User: The target is a UpxY family transcription antiterminator from Flavobacteriaceae.

Target sequence: MEGESKWYAIYTHSRAEKKVFERLKVAGYEAFLPLITTIKQWSDRKKKVEVPLINSFVFVNTNNDKLNKTLSIPGVVTVLKYLGKPAVVRNEEIENLKILVNSNEDFQKIESINLEKGEDIVVTKGPFMGLFAKYIQCSGKHKVIVEVEAIKSFFEVTIPLSHISKINS

Starting minibinder, 73 residues: GEENLSKEEIQEIIYELFFDLKRRFQSIPNVDEDDRDEFAKIKVELQDATSEEEVKKAYERGERFFEKVKKKQ

A model of the two together, with the target as the first chain:
Amino acid sequence: MEGESKWYAIYTHSRAEKKVFERLKVAGYEAFLPLITTIKQWSDRKKKVEVPLINSFVFVNTNNDKLNKTLSIPGVVTVLKYLGKPAVVRNEEIENLKILVNSNEDFQKIESINLEKGEDIVVTKGPFMGLFAKYIQCSGKHKVIVEVEAIKSFFEVTIPLSHISKINS
Amino acid sequence: GEENLSKEEIQEIIYELFFDLKRRFQSIPNVDEDDRDEFAKIKVELQDATSEEEVKKAYERGERFFEKVKKKQ
Repeated sequence: MEGESKWYAIYTHSRAEKKVFERLKVAGYEAFLPLITTIKQWSDRKKKVEVPLINSFVFVNTNNDKLNKTLSIPGVVTVLKYLGKPAVVRNEEIENLKILVNSNEDFQKIESINLEKGEDIVVTKGPFMGLFAKYIQCSGKHKVIVEVEAIKSFFEVTIPLSHISKINS
Repeated sequence: GEENLSKEEIQEIIYELFFDLKRRFQSIPNVDEDDRDEFAKIKVELQDATSEEEVKKAYERGERFFEKVKKKQ
């Protein structure tokens, strides 16, 4: 039987993310490049530019046979591996990234965090509705941590407690 | 001791070192095309390693790369 499609992380040359993303789409792959809008250099006149949220990675949903063919696309360095096999990015993590970049709200990429104390939650209201994440209360602030485990990326979002629901009930 | 790392342990080390190198590379503000190409080759060498010796060799190549680029700053 044909292998099922999964999300994988394509490691690209620095600054080649947008080109690799477009080349993957032209080649017929389902691909995702999370972009954020940043504002550069202007006081009253702002230049908006879209930059990759995560440097050097483009995500692709494909099967193993087609995954290996991505290595022929210019700008691709390798497919990220874990334990000697292409690292799988969970569908939930891809959907979380889509929610983050489409929210039009601020959030912060962080280097790492200990998630052992975090409670599993879902965001039920507001611009981040649909996020599945870890909740951590710190110094009276309510912090929600979105993890993309396969690529060791973490994002911190401040969300009102009224927008959060625990999953285990 | 005499204990050898398992295949799985070696692969976990490769994964951790891959992201260590990536993070350090991202902190470098000015990198020319030749250096970007060299770094890409180092990352492939590391990910394709199959023994502890190959991992050490690739990672040491990464260390030398960063020393070289540091001198250019």

Where does the binder sit?

Advisor: Its first two helices cover target strand residues, including Y11, F57, V77 and K152, and neighboring loops, including L80 to G84. All structures and binding effects here are computed, and none has been tested in an experiment.

User: The first trial is Q11A+Y15K+K22H in helix 1. What happens?

Advisor: Binder Q11 touches target L83 and G84, Y15 meets target Y82 and K152, and K22 meets target Y11 and F57. All also hydrogen-bond to the target backbone. The combination is predicted to be harmless, so the starting design stays. Binder K15 gains a salt bridge to target E149, perhaps offsetting lost backbone bonds, while H22 keeps the bond to target N55.

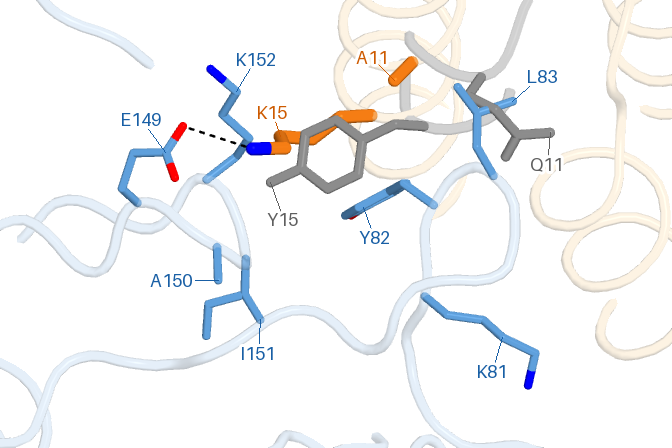
Y15K and Q11A near target Y82, L83 and E149, with old side chains gray, new ones orange and target residues blue. In every panel, a dashed line is a polar contact in that particular model; a bond that most other predictions lack is treated as absent in the text.

User: What about A40V, in helix 2?

Advisor: The alanine rests against target V77. With valine, the design is predicted to bind worse. No reliable pose emerges, but a branched side chain may crowd this spot.

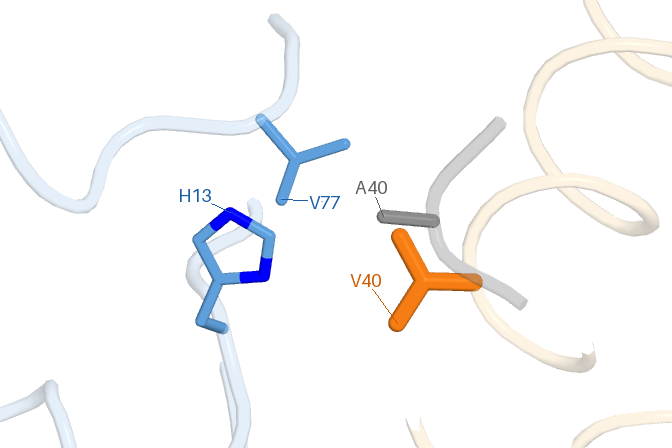
A40V beside target H13 and V77.

User: And F39W next door?

Advisor: Binder F39 only grazes target Y11. Tryptophan is inferior by the score and leaves the binder's placement uncertain. Possibly the larger ring does not fit.

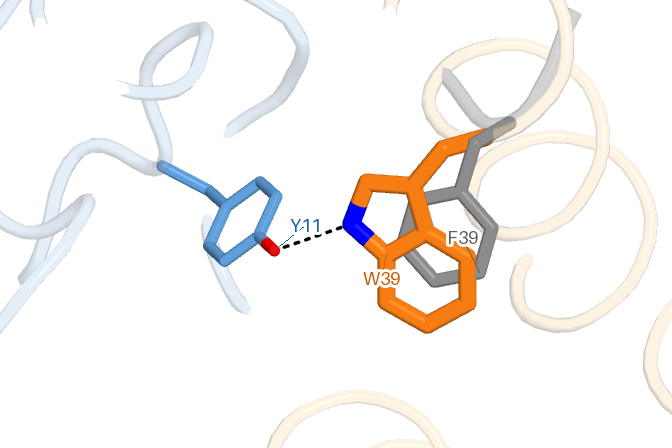
F39W beside target Y11.

User: How does A40Q fare?

Advisor: This replaces the alanine facing target V77 and is predicted to be very harmful. There is no dependable pose to inspect, though glutamine plausibly needs more room than exists.

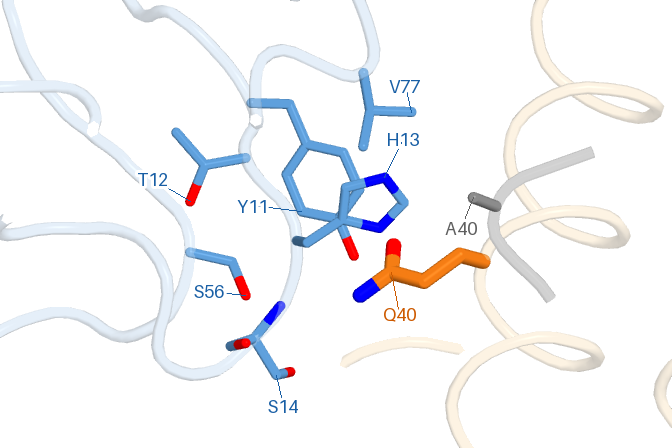
A40Q near target Y11, H13 and V77.

User: What does F19Y do?

Advisor: Binder F19, in helix 1, nestles among target F57, L80, I151 and K152. The variant is predicted to bind far worse, with no convincing placement. The likely cost is burying a hydroxyl in a largely hydrophobic pocket.

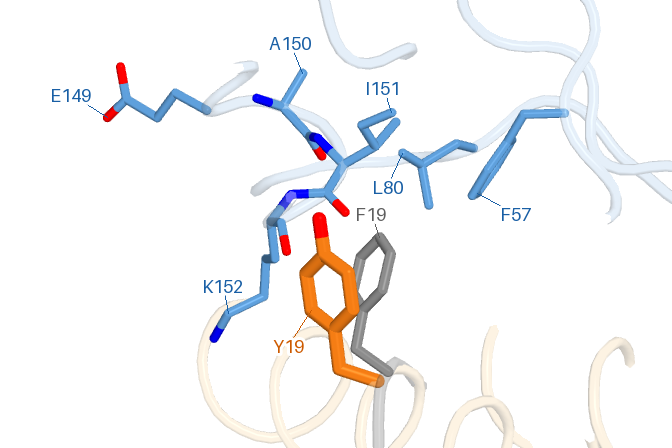
F19Y laid onto the earlier design's pose, near target F57, L80 and I151.

User: And A40K?

Advisor: Lysine replaces the methyl group against target V77 and is far inferior by the score. The complex is again uncertain, and the result fits a gap too tight for long side chains.

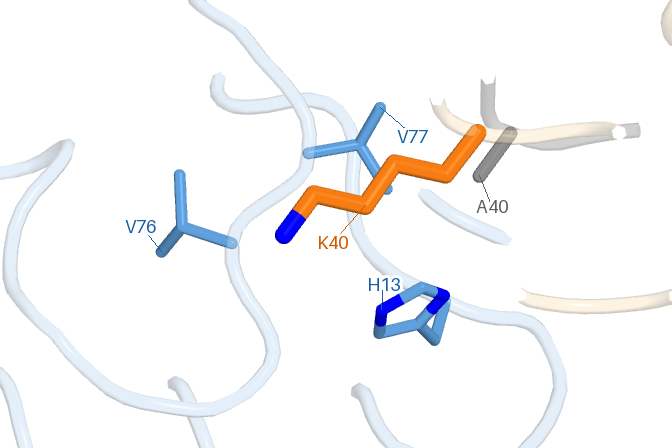
A40K near target H13, V76 and V77.

User: What comes of Q47N?

Advisor: Binder Q47, in helix 2, hydrogen-bonds to target T78 and the backbone of V79 and K81, and leans on L80 and K81. Asparagine is predicted to be very helpful, giving the best design so far. It keeps all those contacts, so they alone do not explain the gain; the shorter amide may hold them with less flexibility. Elsewhere, the salt bridge to target K152 passes from binder E16 to E12.

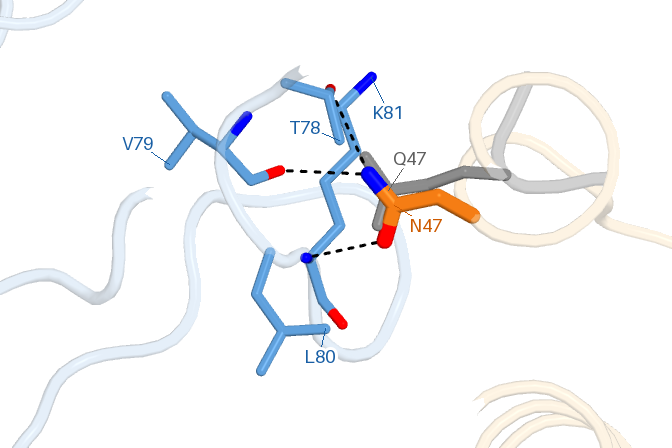
Q47N beside target T78, V79, L80 and K81.

User: With Q47N carried forward, what about E53R?

Advisor: Binder E53, in helix 3, has no lasting target contact. The charge reversal is predicted to be harmless but is not kept. Arginine makes no steady contact either.

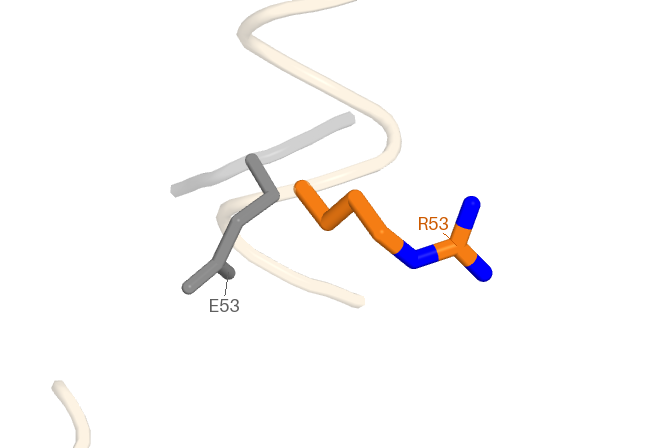
E53R, with no target residue close enough to draw.

User: What about Q11A alone?

Advisor: Binder Q11 now touches target Y82 and L83 and bonds to the L83 backbone. The mutation is predicted to be harmful. Alanine touches both residues but cannot make that hydrogen bond, and binder Y15 loses its bond to the target K81 backbone. These losses probably account for the drop.

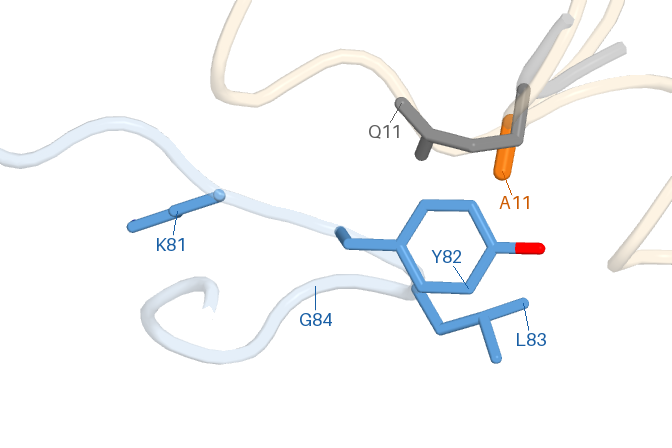
Q11A near target Y82, L83 and G84.

User: How does E8Y do?

Advisor: Binder E8, in helix 1, brushes target L83. Tyrosine is level by the score and is not kept. It settles against target L83, as does binder K7, but extra contact at this edge apparently adds little.

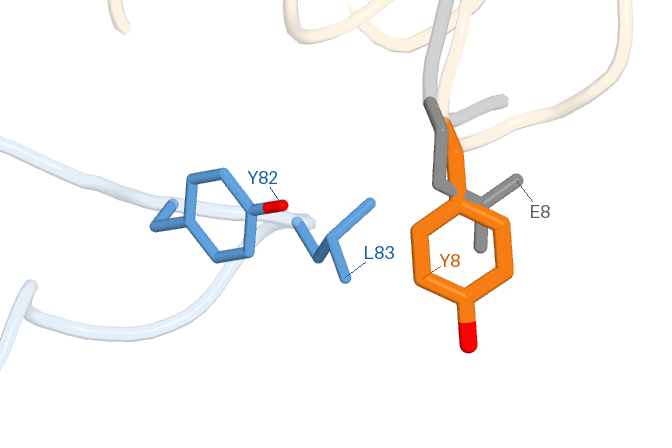
E8Y near target Y82 and L83.

User: And A40G?

Advisor: Removing the methyl against target V77 is predicted to be harmless, though alanine stays. Glycine hardly reaches that valine, suggesting that smallness matters more here than the contact.

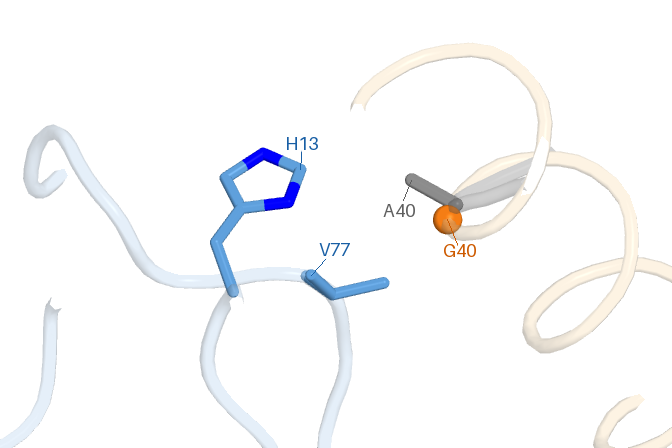
A40G beside target H13 and V77.

User: What happens with F25N?

Advisor: Binder F25, in helix 1, lies against target S14. The variant is predicted to bind far worse. Asparagine has no stable target contact, and the salt bridge from binder E12 to target K152 disappears. The ring may both cover the target and brace the binder's helices.

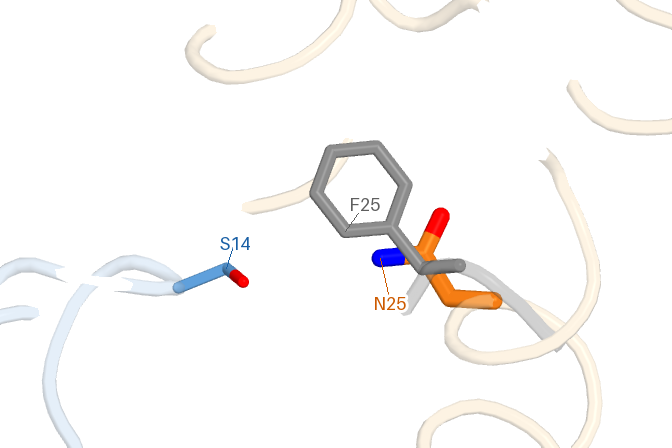
F25N beside target S14.

User: What about Q11A+Y15K+R36N?

Advisor: Binder Q11 bonds to the target L83 backbone. Y15 touches target L80, Y82, A150 and K152 and bonds to the K81 and A150 backbones, while binder R36, in helix 2, rests on target H13. Together the mutations are far inferior by the score. Binder K15 pairs with target E149, but those backbone bonds vanish and N36 loses touch with the target. Accumulated losses may be responsible, with no single mutation isolated.

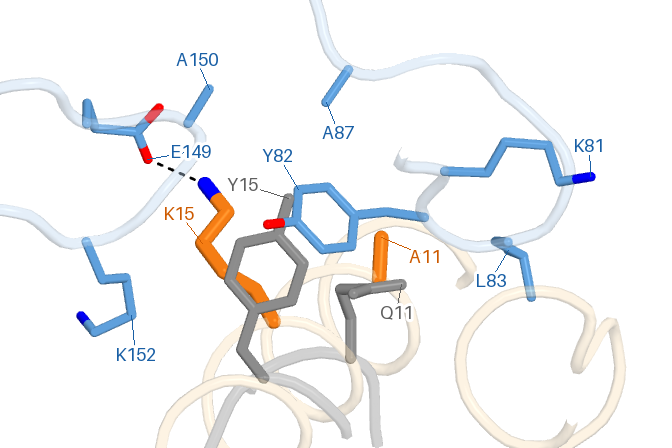
Y15K and Q11A near target Y82, L83, E149 and K152.

User: And E8R+E12D+K43M?

Advisor: Binder E8 skims target L83, E12 pairs with target K152, and K43, in helix 2, lies against target Y11. This set is predicted to bind better and becomes the best design so far. Binder R8 makes only glancing contact, D12 loses the salt bridge, and M43 stays against target Y11. Uncharged methionine may suit that ring better, although the trial cannot assign credit.

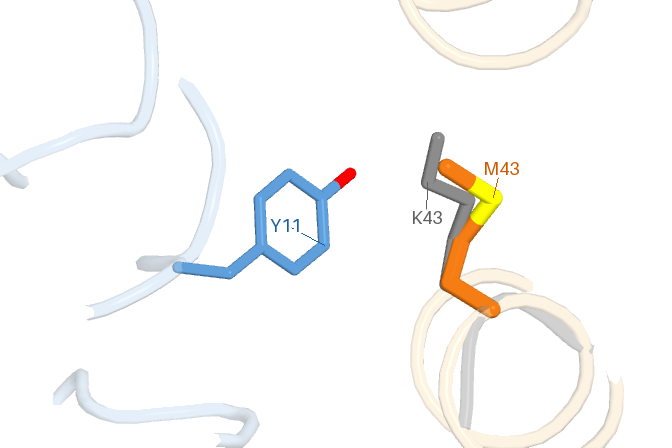
K43M beside target Y11.

User: Building on that design, what does K22H+D37Q+E63M do?

Advisor: Binder K22 touches target Y11 and F57 and bonds to the N55 backbone. Binder D37 grazes target H13, and E63, in helix 3, has no steady contact. The set is predicted to be harmless and is not adopted. Histidine keeps the backbone bond and adds a hydrogen bond to target Y11 while leaving F57, possibly an even trade. The other positions gain nothing.

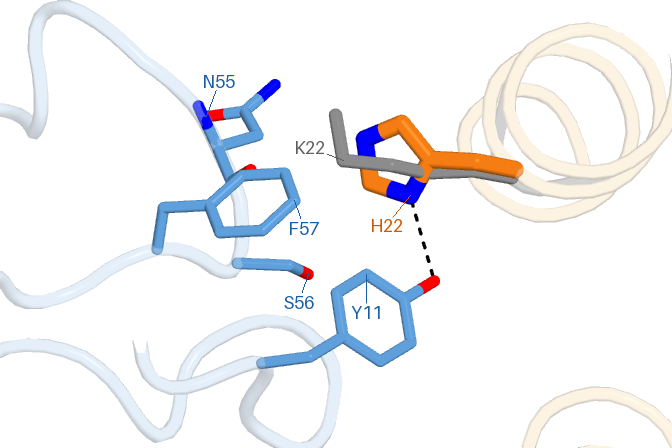
K22H among target Y11, N55, S56 and F57.

User: What about Y15K alone?

Advisor: The tyrosine spans target L80, Y82, A150 and K152, bonding to the K81 and A150 backbones. Lysine is about equal by the score, so tyrosine stays. It retains contact with target Y82 and K152 and forms a salt bridge and backbone bond with E149, which probably compensate.

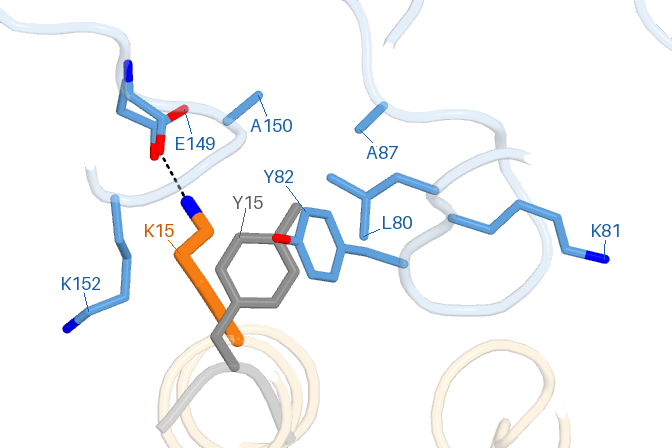
Y15K near target Y82, E149 and K152.

User: And Y15K+E16D+K68R?

Advisor: Binder Y15 has those same contacts, while E16 and helix 3's K68 have no persistent ones. Predicted binding is essentially unchanged, and the set is not kept. Binder K15 again pairs with target E149, D16 pairs with target K152, and R68 stays uninvolved. Water may compete enough to limit what these salt bridges add.

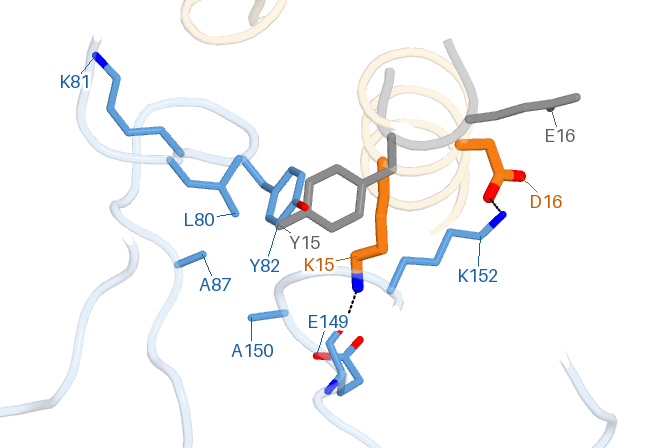
Y15K and E16D near target Y82, E149 and K152.

User: How does D37Q+I42V+F66L fare?

Advisor: Binder D37 lightly touches target H13, while I42 in helix 2 and F66 in helix 3 lack steady target contacts. The mutations are predicted to be harmless and are not adopted. Their contacts stay much the same, and a new hydrogen bond from binder Q26 to target S56 brings no evident benefit.

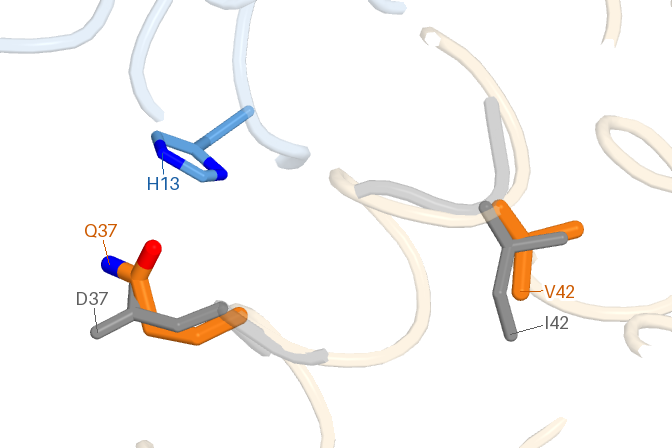
D37Q and I42V with target H13.

User: Which design is best overall?

Advisor: The one carrying E8R+E12D+K43M+Q47N, which has a confidently modeled interface and is predicted to bind far better than the start.

Final sequence: GEENLSKREIQDIIYELFFDLKRRFQSIPNVDEDDRDEFAKIMVELNDATSEEEVKKAYERGERFFEKVKKKQ

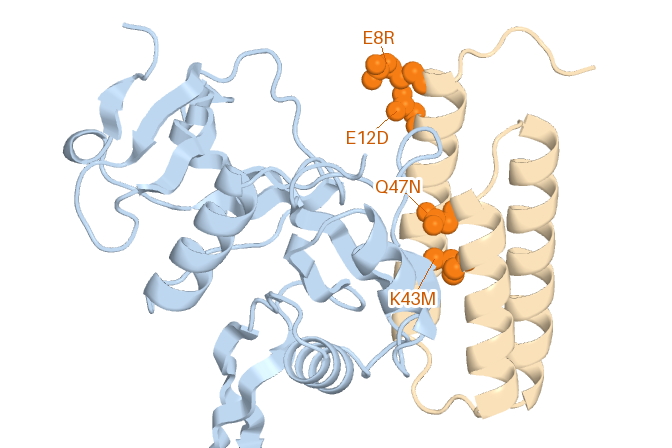
The final complex, with the target pale blue, the binder pale orange and changed side chains as orange spheres.

User: What does this target want from a binder?

Advisor: The predictions favor aromatic packing along helix 1: binder F18 against target Y11 and L80, F19 against target F57 and I151, and F25 over target S14. Binder Q11 supplies a useful backbone hydrogen bond, and position 15 accepts tyrosine or a lysine that reaches target E149.

On helix 2, they favor alanine or glycine at 40 and, most clearly, asparagine at 47, bonding to target T78 and the nearby backbone. Methionine at 43 against target Y11 is supported only as part of a combination.

They argue against larger residues at binder position 40, tryptophan at 39, a hydroxyl on F19, asparagine at 25, and stripping the contacts of 11, 15 and 36 together. Extra salt bridges and edge contacts appear to offer little.